# A nanobody at the interface of a DUF2384 protein

The target, a DUF2384 domain-containing protein from Pseudomonadota: MLLMMQFDELGYLRSRVEARCASLGIGEERTDAMLDAGFGTSAKATETRLRIVDEMLMLVTDVFGVGRGADWLRHHGETFGGATPLDLATGGLSGVRRVRDHLRILHDVLAD

The starting binder, a nanobody: EVQLVESGGGLVQAGGSLRLSCVASGINFDFLFAAWYRQPPGNERDWVATIRRDRLDYADSVKGRFTVSRDNAKNTLYLQMNSLEPEDTATYYCWDLLWEIWGQGTLVTVSS

The site is mostly helical. It includes the target's hydrophobic Val63, Phe64, Trp72, Leu106, Val109 and Leu110, along with its polar Arg68, Asp71, His75, Thr79 and Asp112. All structures and effects of sequence changes here are computed, not measured.

Numbering is sequential along each chain and follows no antibody scheme. Substitutions are always in the binder, and each mutant is compared with the baseline, the best design up to that point.

## The loops facing Arg68, Trp72 and Val109

Should we expect D30N+R53G+W99F to boost binding? The binder's Asp30 rests against target Arg68 and its Arg53 against Leu110, while its Trp99 touches Phe64, Asp71, Trp72 and His75. No, expect a decline. The mutant has no reliable placement on the target, and with all three loops changed, no single substitution can be blamed.

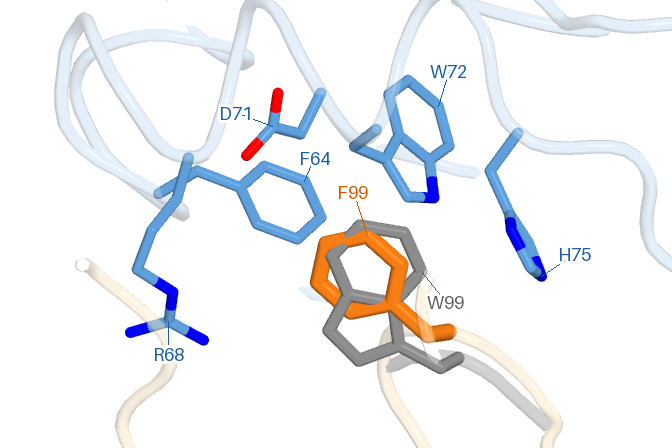
W99F near target Phe64, Asp71, Trp72 and His75, with the old side chain in gray, the new one in orange and target residues in blue. The close-ups each come from a single predicted structure, whose polar contacts are dashed; the text counts only contacts that most of the models share.

Suppose we swap in R52P+L97A. Would that be an upgrade? Binder Arg52 grazes target Val109 and Asp112, and binder Leu97 lies against Leu106 and Val109. No, a downgrade is predicted, and the binding position becomes uncertain. Proline may strain CDR2, while alanine offers less hydrophobic surface than leucine.

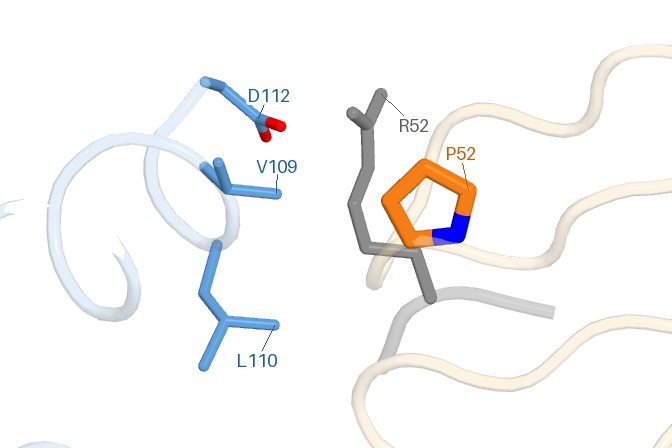
R52P near target Val109, Leu110 and Asp112.

Following F33I+R52E, how does the binder compare with the baseline? Its Phe33 covers target Val109 and Leu110, and its Arg52 brushes Val109 and Asp112. It is predicted to bind worse, with no settled pose. Glutamate could be repelled by target Asp112, though the loss of the aromatic ring may also matter.

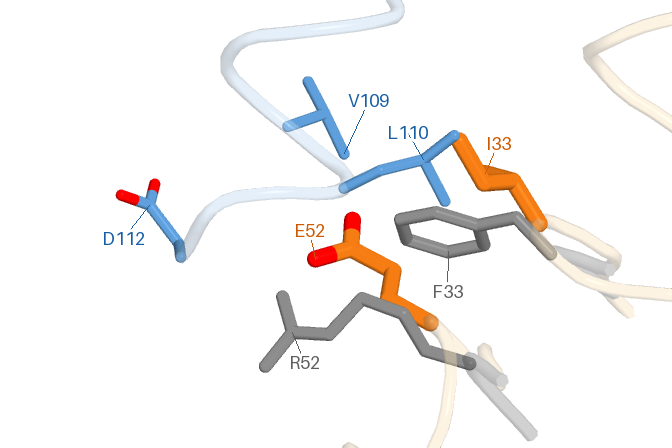
F33I+R52E beside target Val109, Leu110 and Asp112.

Is the binder improved by F33M+L97Y? Both of the old side chains touch target Val109, with Phe33 also reaching Leu110 and Leu97 reaching Leu106. It appears so: predicted binding improves, and this mutant becomes the baseline.

Met33 keeps only Val109, and Tyr97 makes no consistent contact. Elsewhere, binder Asn28 gains a backbone hydrogen bond to target Arg68 and binder Arg52 settles against Val109, while binder Leu98 leaves Val63 and Leu110. The benefit may come from this resettling, but neither substitution can be credited alone.

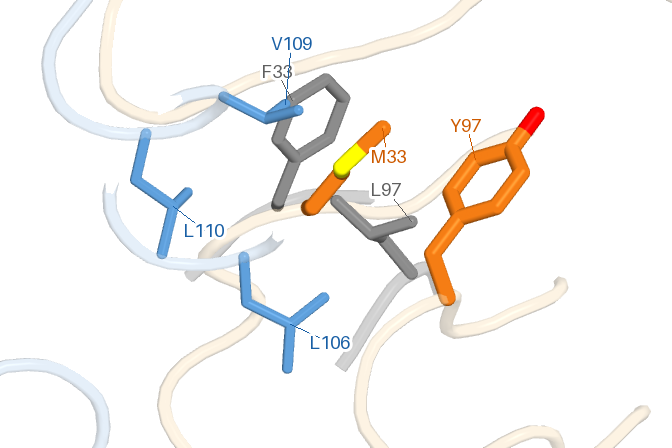
F33M+L97Y with target Leu106, Val109 and Leu110.

Is the R53I mutant a stronger binder than the baseline? Binder Arg53 now both leans on target Leu110 and hydrogen-bonds to its backbone. No, it is predicted to be much weaker, and it cannot be placed with confidence. Isoleucine is hydrophobic but lacks arginine's reach and hydrogen-bonding tip, which probably help anchor this baseline.

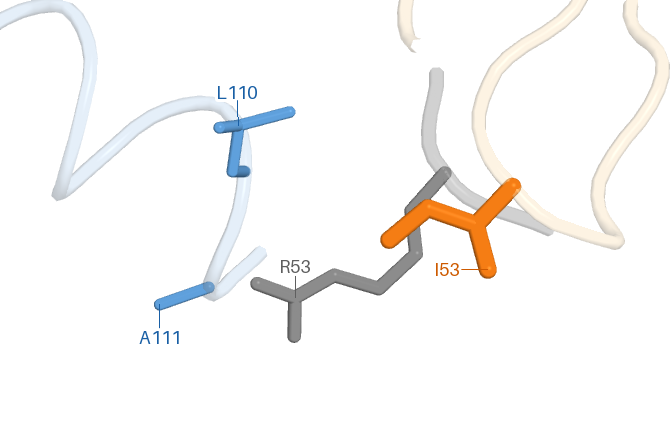
R53I beside target Leu110 and Ala111.

How does binding shift, if at all, with I27K+D30G+W99F? Binder Ile27 touches target Asp71, binder Asp30 forms a salt bridge with Arg68, and binder Trp99 contacts Phe64, Asp71, Trp72 and His75, with a backbone hydrogen bond to the last. Predicted binding shifts upward, and all three substitutions join the baseline.

Lys27 only skims target Arg68 and Asp71. Gly30 makes a backbone hydrogen bond to Arg68 as binder Asn28 loses its own, and Phe99 keeps Asp71, Trp72 and His75. Glycine's flexibility may help CDR1 fit, although the contacts do not clearly explain the gain. W99F also appeared in the first mutant, so its presence alone does not decide the outcome.

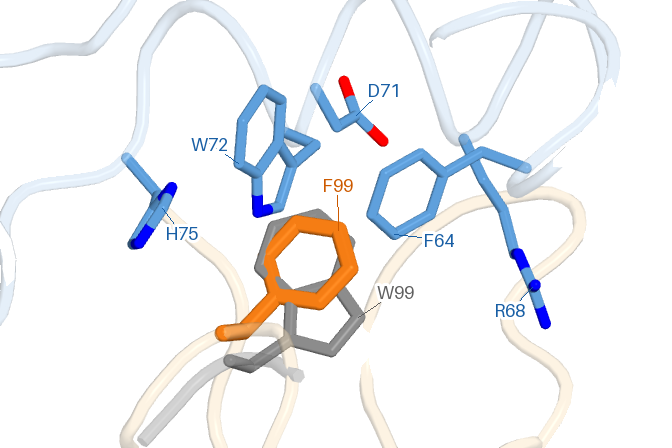
W99F among target Phe64, Arg68, Asp71, Trp72 and His75.

## Around Val109 and Leu110

Should we expect R52L to boost binding? Binder Arg52 sits against target Val109. No, expect a decline. Leu52 makes only glancing contact with Val109 and Leu110. It may be too short to pack here, and it gives up a positive charge near target Asp112.

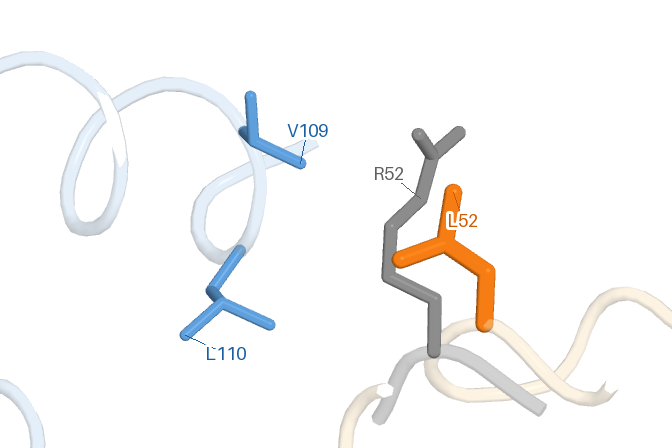
R52L next to target Val109 and Leu110.

Suppose we swap in M33I. Would that be an upgrade? Binder Met33 also leans on target Val109. No, the prediction is a downgrade. Ile33 touches Leu110 instead, and binder Asn28 picks up target Gly67 and Arg68. A short, branched side chain seems less able to hold the Val109 contact than a long, flexible one.

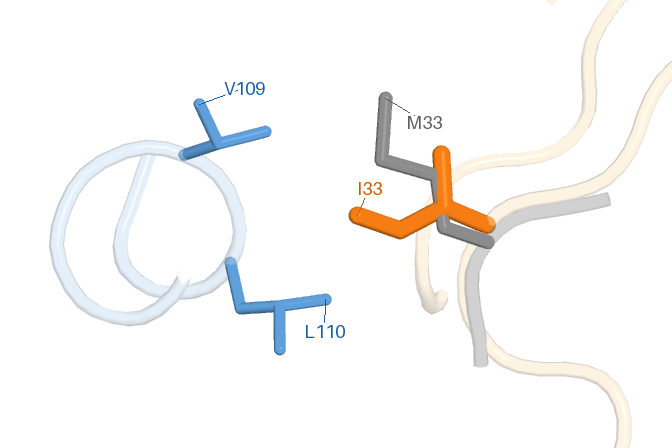
M33I next to target Val109 and Leu110.

## The Phe64 patch, Arg68 and their neighbours

Following R53L+L98K+F99Y, how does the binder compare with the baseline? Its Arg53 holds target Leu110. Its Leu98 touches Phe64 and Leu106 and has a backbone hydrogen bond to Trp72, and its Phe99 meets Asp71, Trp72 and His75. It is predicted to bind far worse, with no dependable pose. Losing Arg53 could be enough, and lysine would also bring a charge into a hydrophobic patch.

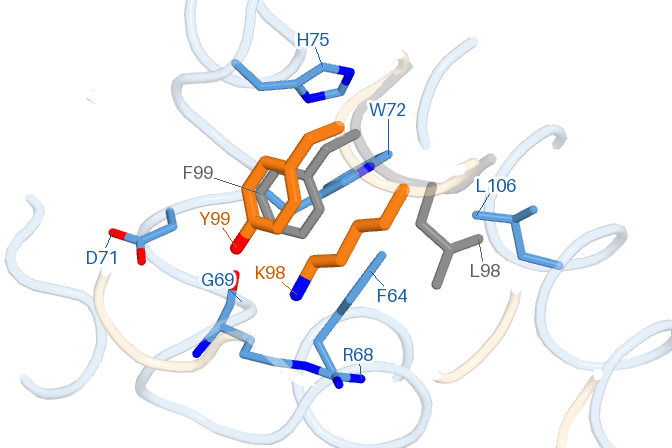
L98K+F99Y laid onto the earlier design's pose, near target Phe64, Trp72, His75 and Leu106.

Is the binder improved by L32V+L98S+F99R? Its Leu32 rests on target Arg68, while its Leu98 and Phe99 cover the surface around Phe64, Trp72 and His75. It appears not; predicted binding worsens sharply, and no clear pose emerges. Serine and arginine replace two neighbouring hydrophobic side chains, a plausible cause, though the shorter Val32 may contribute.

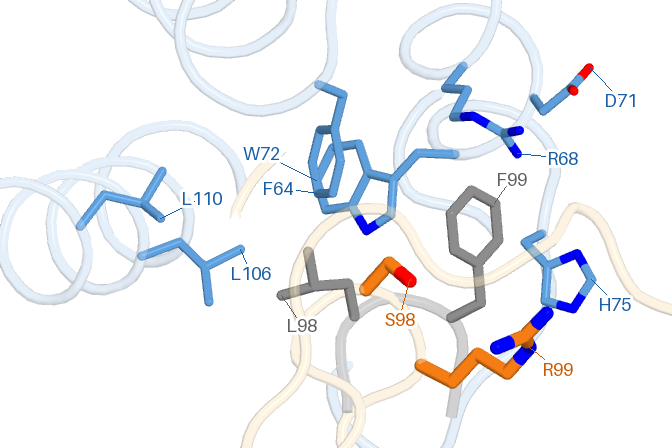
L98S+F99R near target Phe64, Trp72, His75 and Leu106.

Is the F29Y+G30E+L32Q mutant a stronger binder than the baseline? All three binder positions face target Arg68: Phe29 grazes it, Gly30 makes a backbone hydrogen bond and Leu32 packs against it. No, it is predicted to be weaker.

Tyr29 still only grazes Arg68, and Glu30 keeps the bond while adding packing. Gln32 touches Arg68 and hydrogen-bonds both to it and to the backbone of target Val63. These added contacts do not explain the decline. One possibility is that the polar groups pay more to shed water than their bonds return.

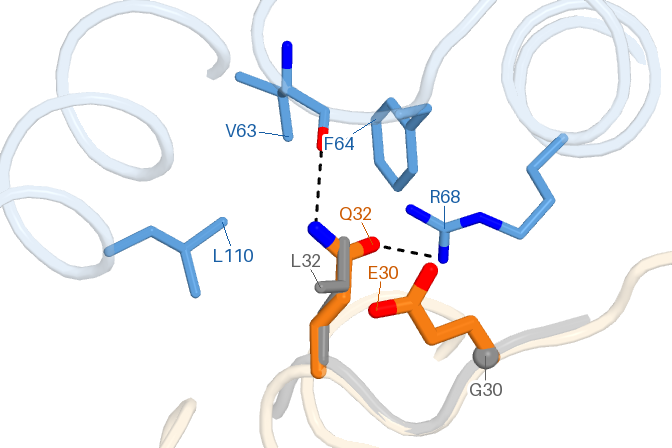
L32Q+G30E with target Val63, Phe64, Arg68 and Leu110.

How does binding shift, if at all, with F31V+L32D+F99L? Binder Phe31 brushes target Arg68, binder Leu32 lies against it, and binder Phe99 contacts Asp71, Trp72 and His75. Predicted binding shifts steeply downward, leaving the pose uncertain. An aspartate near Arg68 does not rescue this combination, which removes two aromatic rings and a leucine.

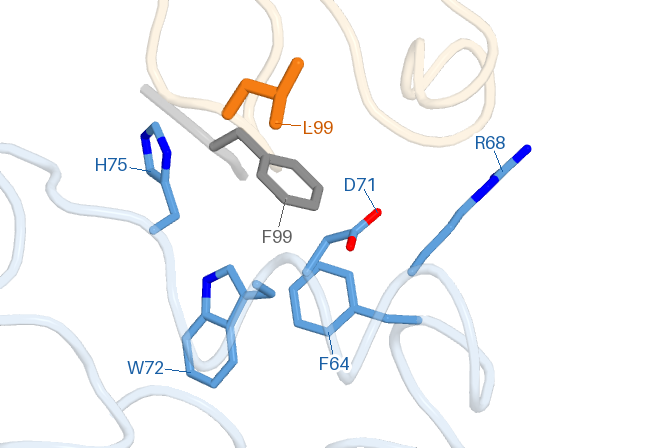
F99L near target Phe64, Asp71, Trp72 and His75.

## CDR2 and CDR1 side chains

Should we expect R55K to boost binding? Binder Arg55 has no lasting contact with the target. No, expect essentially no change, so the baseline keeps arginine. Lys55 touches target Asp112 and hydrogen-bonds to its backbone, but a contact at the exposed rim may be worth little.

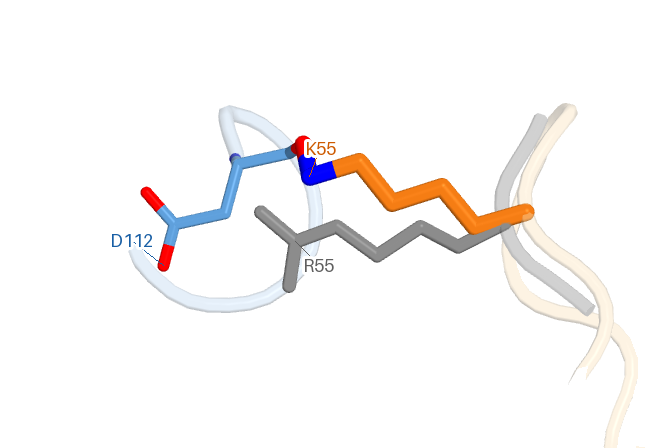
R55K beside target Asp112.

Suppose we swap in L32F+R53M. Would that be an upgrade? Binder Leu32 touches target Arg68, and binder Arg53 packs against and hydrogen-bonds to Leu110. No, a large downgrade is predicted, with no trustworthy pose. Methionine is long but cannot donate arginine's hydrogen bond, and phenylalanine may crowd position 32.

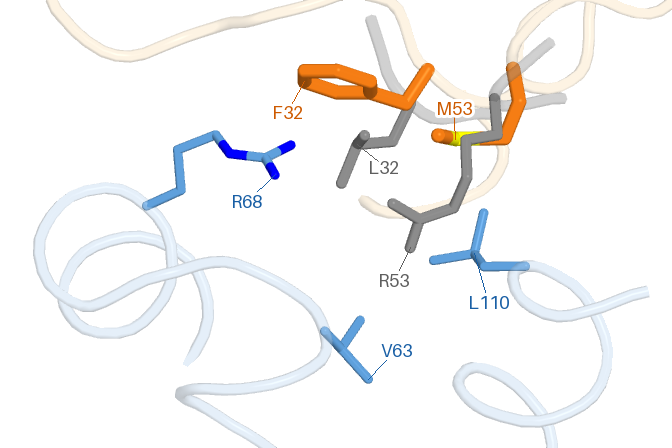
L32F+R53M with target Val63, Arg68 and Leu110.

Following L32P, how does the binder compare with the baseline? Only its Leu32, lying along target Arg68, is replaced. It is predicted to bind much worse and finds no definite position. Proline shortens the side chain and constrains the backbone, so lost packing or a distorted CDR1 could be responsible.

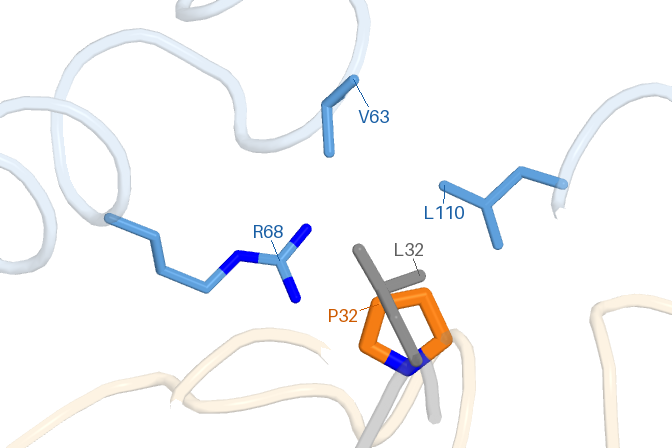
L32P near target Val63, Arg68 and Leu110.

Is the binder improved by F31R+R53K+L98F? Its Phe31 skims target Arg68, its Arg53 holds Leu110, and its Leu98 sits against Phe64 and Leu106. It appears not; predicted binding drops heavily, and the placement is again unresolved. Arg31 might repel target Arg68, lysine may not reproduce arginine's bonding geometry, and Phe98 may be too bulky. This mutant cannot separate those possibilities.

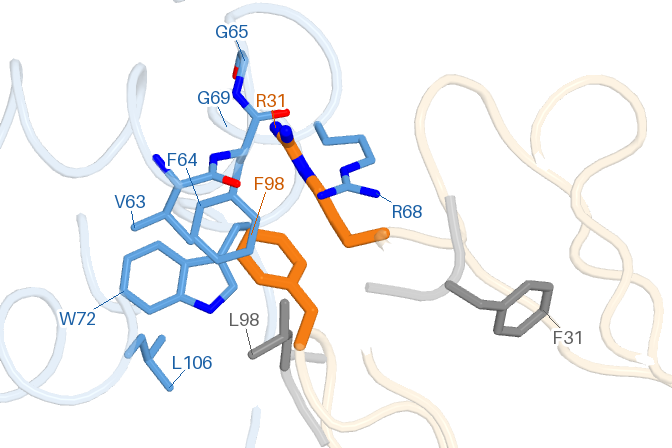
L98F+F31R laid onto the earlier design's pose, near target Val63, Phe64, Arg68, Trp72 and Leu106.

## The Thr79 loop and the end of the target chain

Is the G30D+L56I+E100D mutant a stronger binder than the baseline? Binder Gly30 makes its backbone hydrogen bond to target Arg68, and binder Leu56 has no regular contact. Binder Glu100 touches target Gly77 and Thr79 and hydrogen-bonds to Thr79 and the backbone of Glu78. No, it is predicted to be weaker.

Asp30 restores the salt bridge to Arg68, and Ile56 stays off the target. Asp100 still bonds to Thr79 but sits close to the like charge of target Glu78. Binder Glu1 and Tyr97 gain contacts with His76 and Leu106, respectively. The repulsion, or the loss of glycine's flexibility, may outweigh these additions.

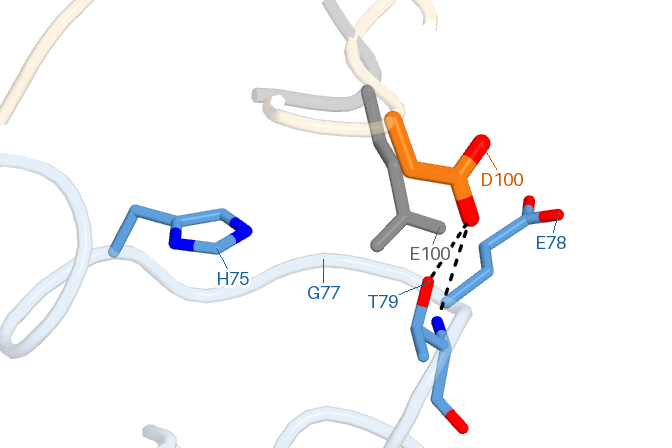
E100D beside target His75, Gly77, Glu78 and Thr79.

How does binding shift, if at all, with M33K? Binder Met33 packs against target Val109. Predicted binding shifts strongly upward, and this mutant becomes the baseline.

Lys33 keeps that packing and adds a hydrogen bond to the backbone of Val109. Binder Arg52 now touches target Asp112 and bonds to its backbone, and binder Glu1 reaches His76. Meanwhile, binder Arg53 loses its bond to Leu110, and binder Leu98 loses its bond to Trp72 and its contact with Leu106. Lysine probably suits this spot because its carbon chain packs as methionine does, while its positive tip meets a free carbonyl at the helix end.

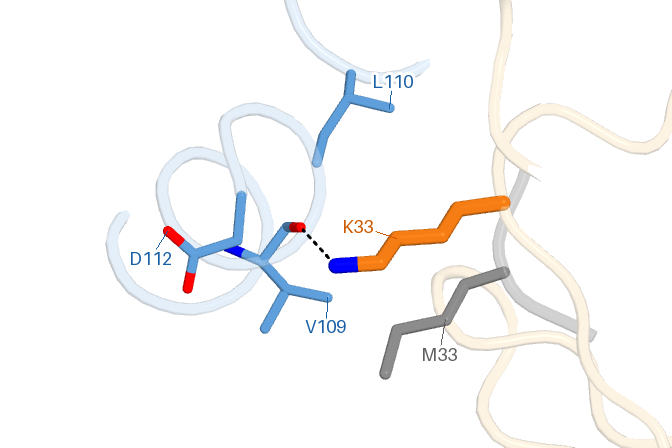
M33K with target Val109, Leu110 and Asp112.

## The whole interface

The best design overall carries I27K+D30G+F33K+L97Y+W99F. It is predicted to bind far better than the starting nanobody, with a confidently modelled interface.

Its sequence: EVQLVESGGGLVQAGGSLRLSCVASGKNFGFLKAAWYRQPPGNERDWVATIRRDRLDYADSVKGRFTVSRDNAKNTLYLQMNSLEPEDTATYYCWDYLFEIWGQGTLVTVSS

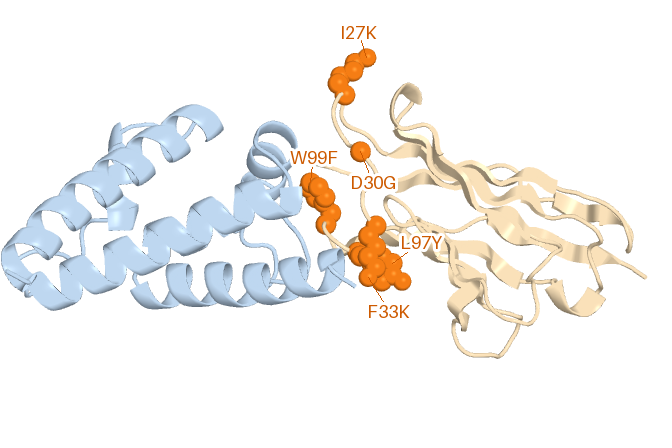
The final complex, with the target in pale blue, the binder in pale orange and side chains that differ from the start as orange spheres.

Near the end of the target chain, the predictions favor long, positive side chains. Binder Lys33, the clearest single gain, packs against and bonds to target Val109, and binder Arg52 reaches Asp112. Binder Arg53 is worth keeping too: every mutant that replaces it fares worse, although its bond to Leu110 is absent from the final model.

At the centre, the predictions favor hydrophobic packing. Binder Leu98 ends up against target Val63, Phe64 and Leu110, and the ring of binder Phe99 against Phe64, Asp71, Trp72 and His75. Binder Tyr97 touches Val109. Positions 97 to 99 change only in combinations, so these preferences are less certain.

Facing target Arg68, the favored binder residues are Leu32 for packing and Gly30 for a backbone hydrogen bond, with no need for a salt bridge. At the polar edge, binder Glu100 bonds to target Thr79 and His102, and binder Glu1 to His75 and His76.

The predictions argue against proline at binder position 32, leucine at 52 and isoleucine at 33 or 53. More tentatively, they discourage polar or bulkier replacements for Leu98 and a shorter acid at 100. They also show that extra contacts, even hydrogen bonds, need not make a better design.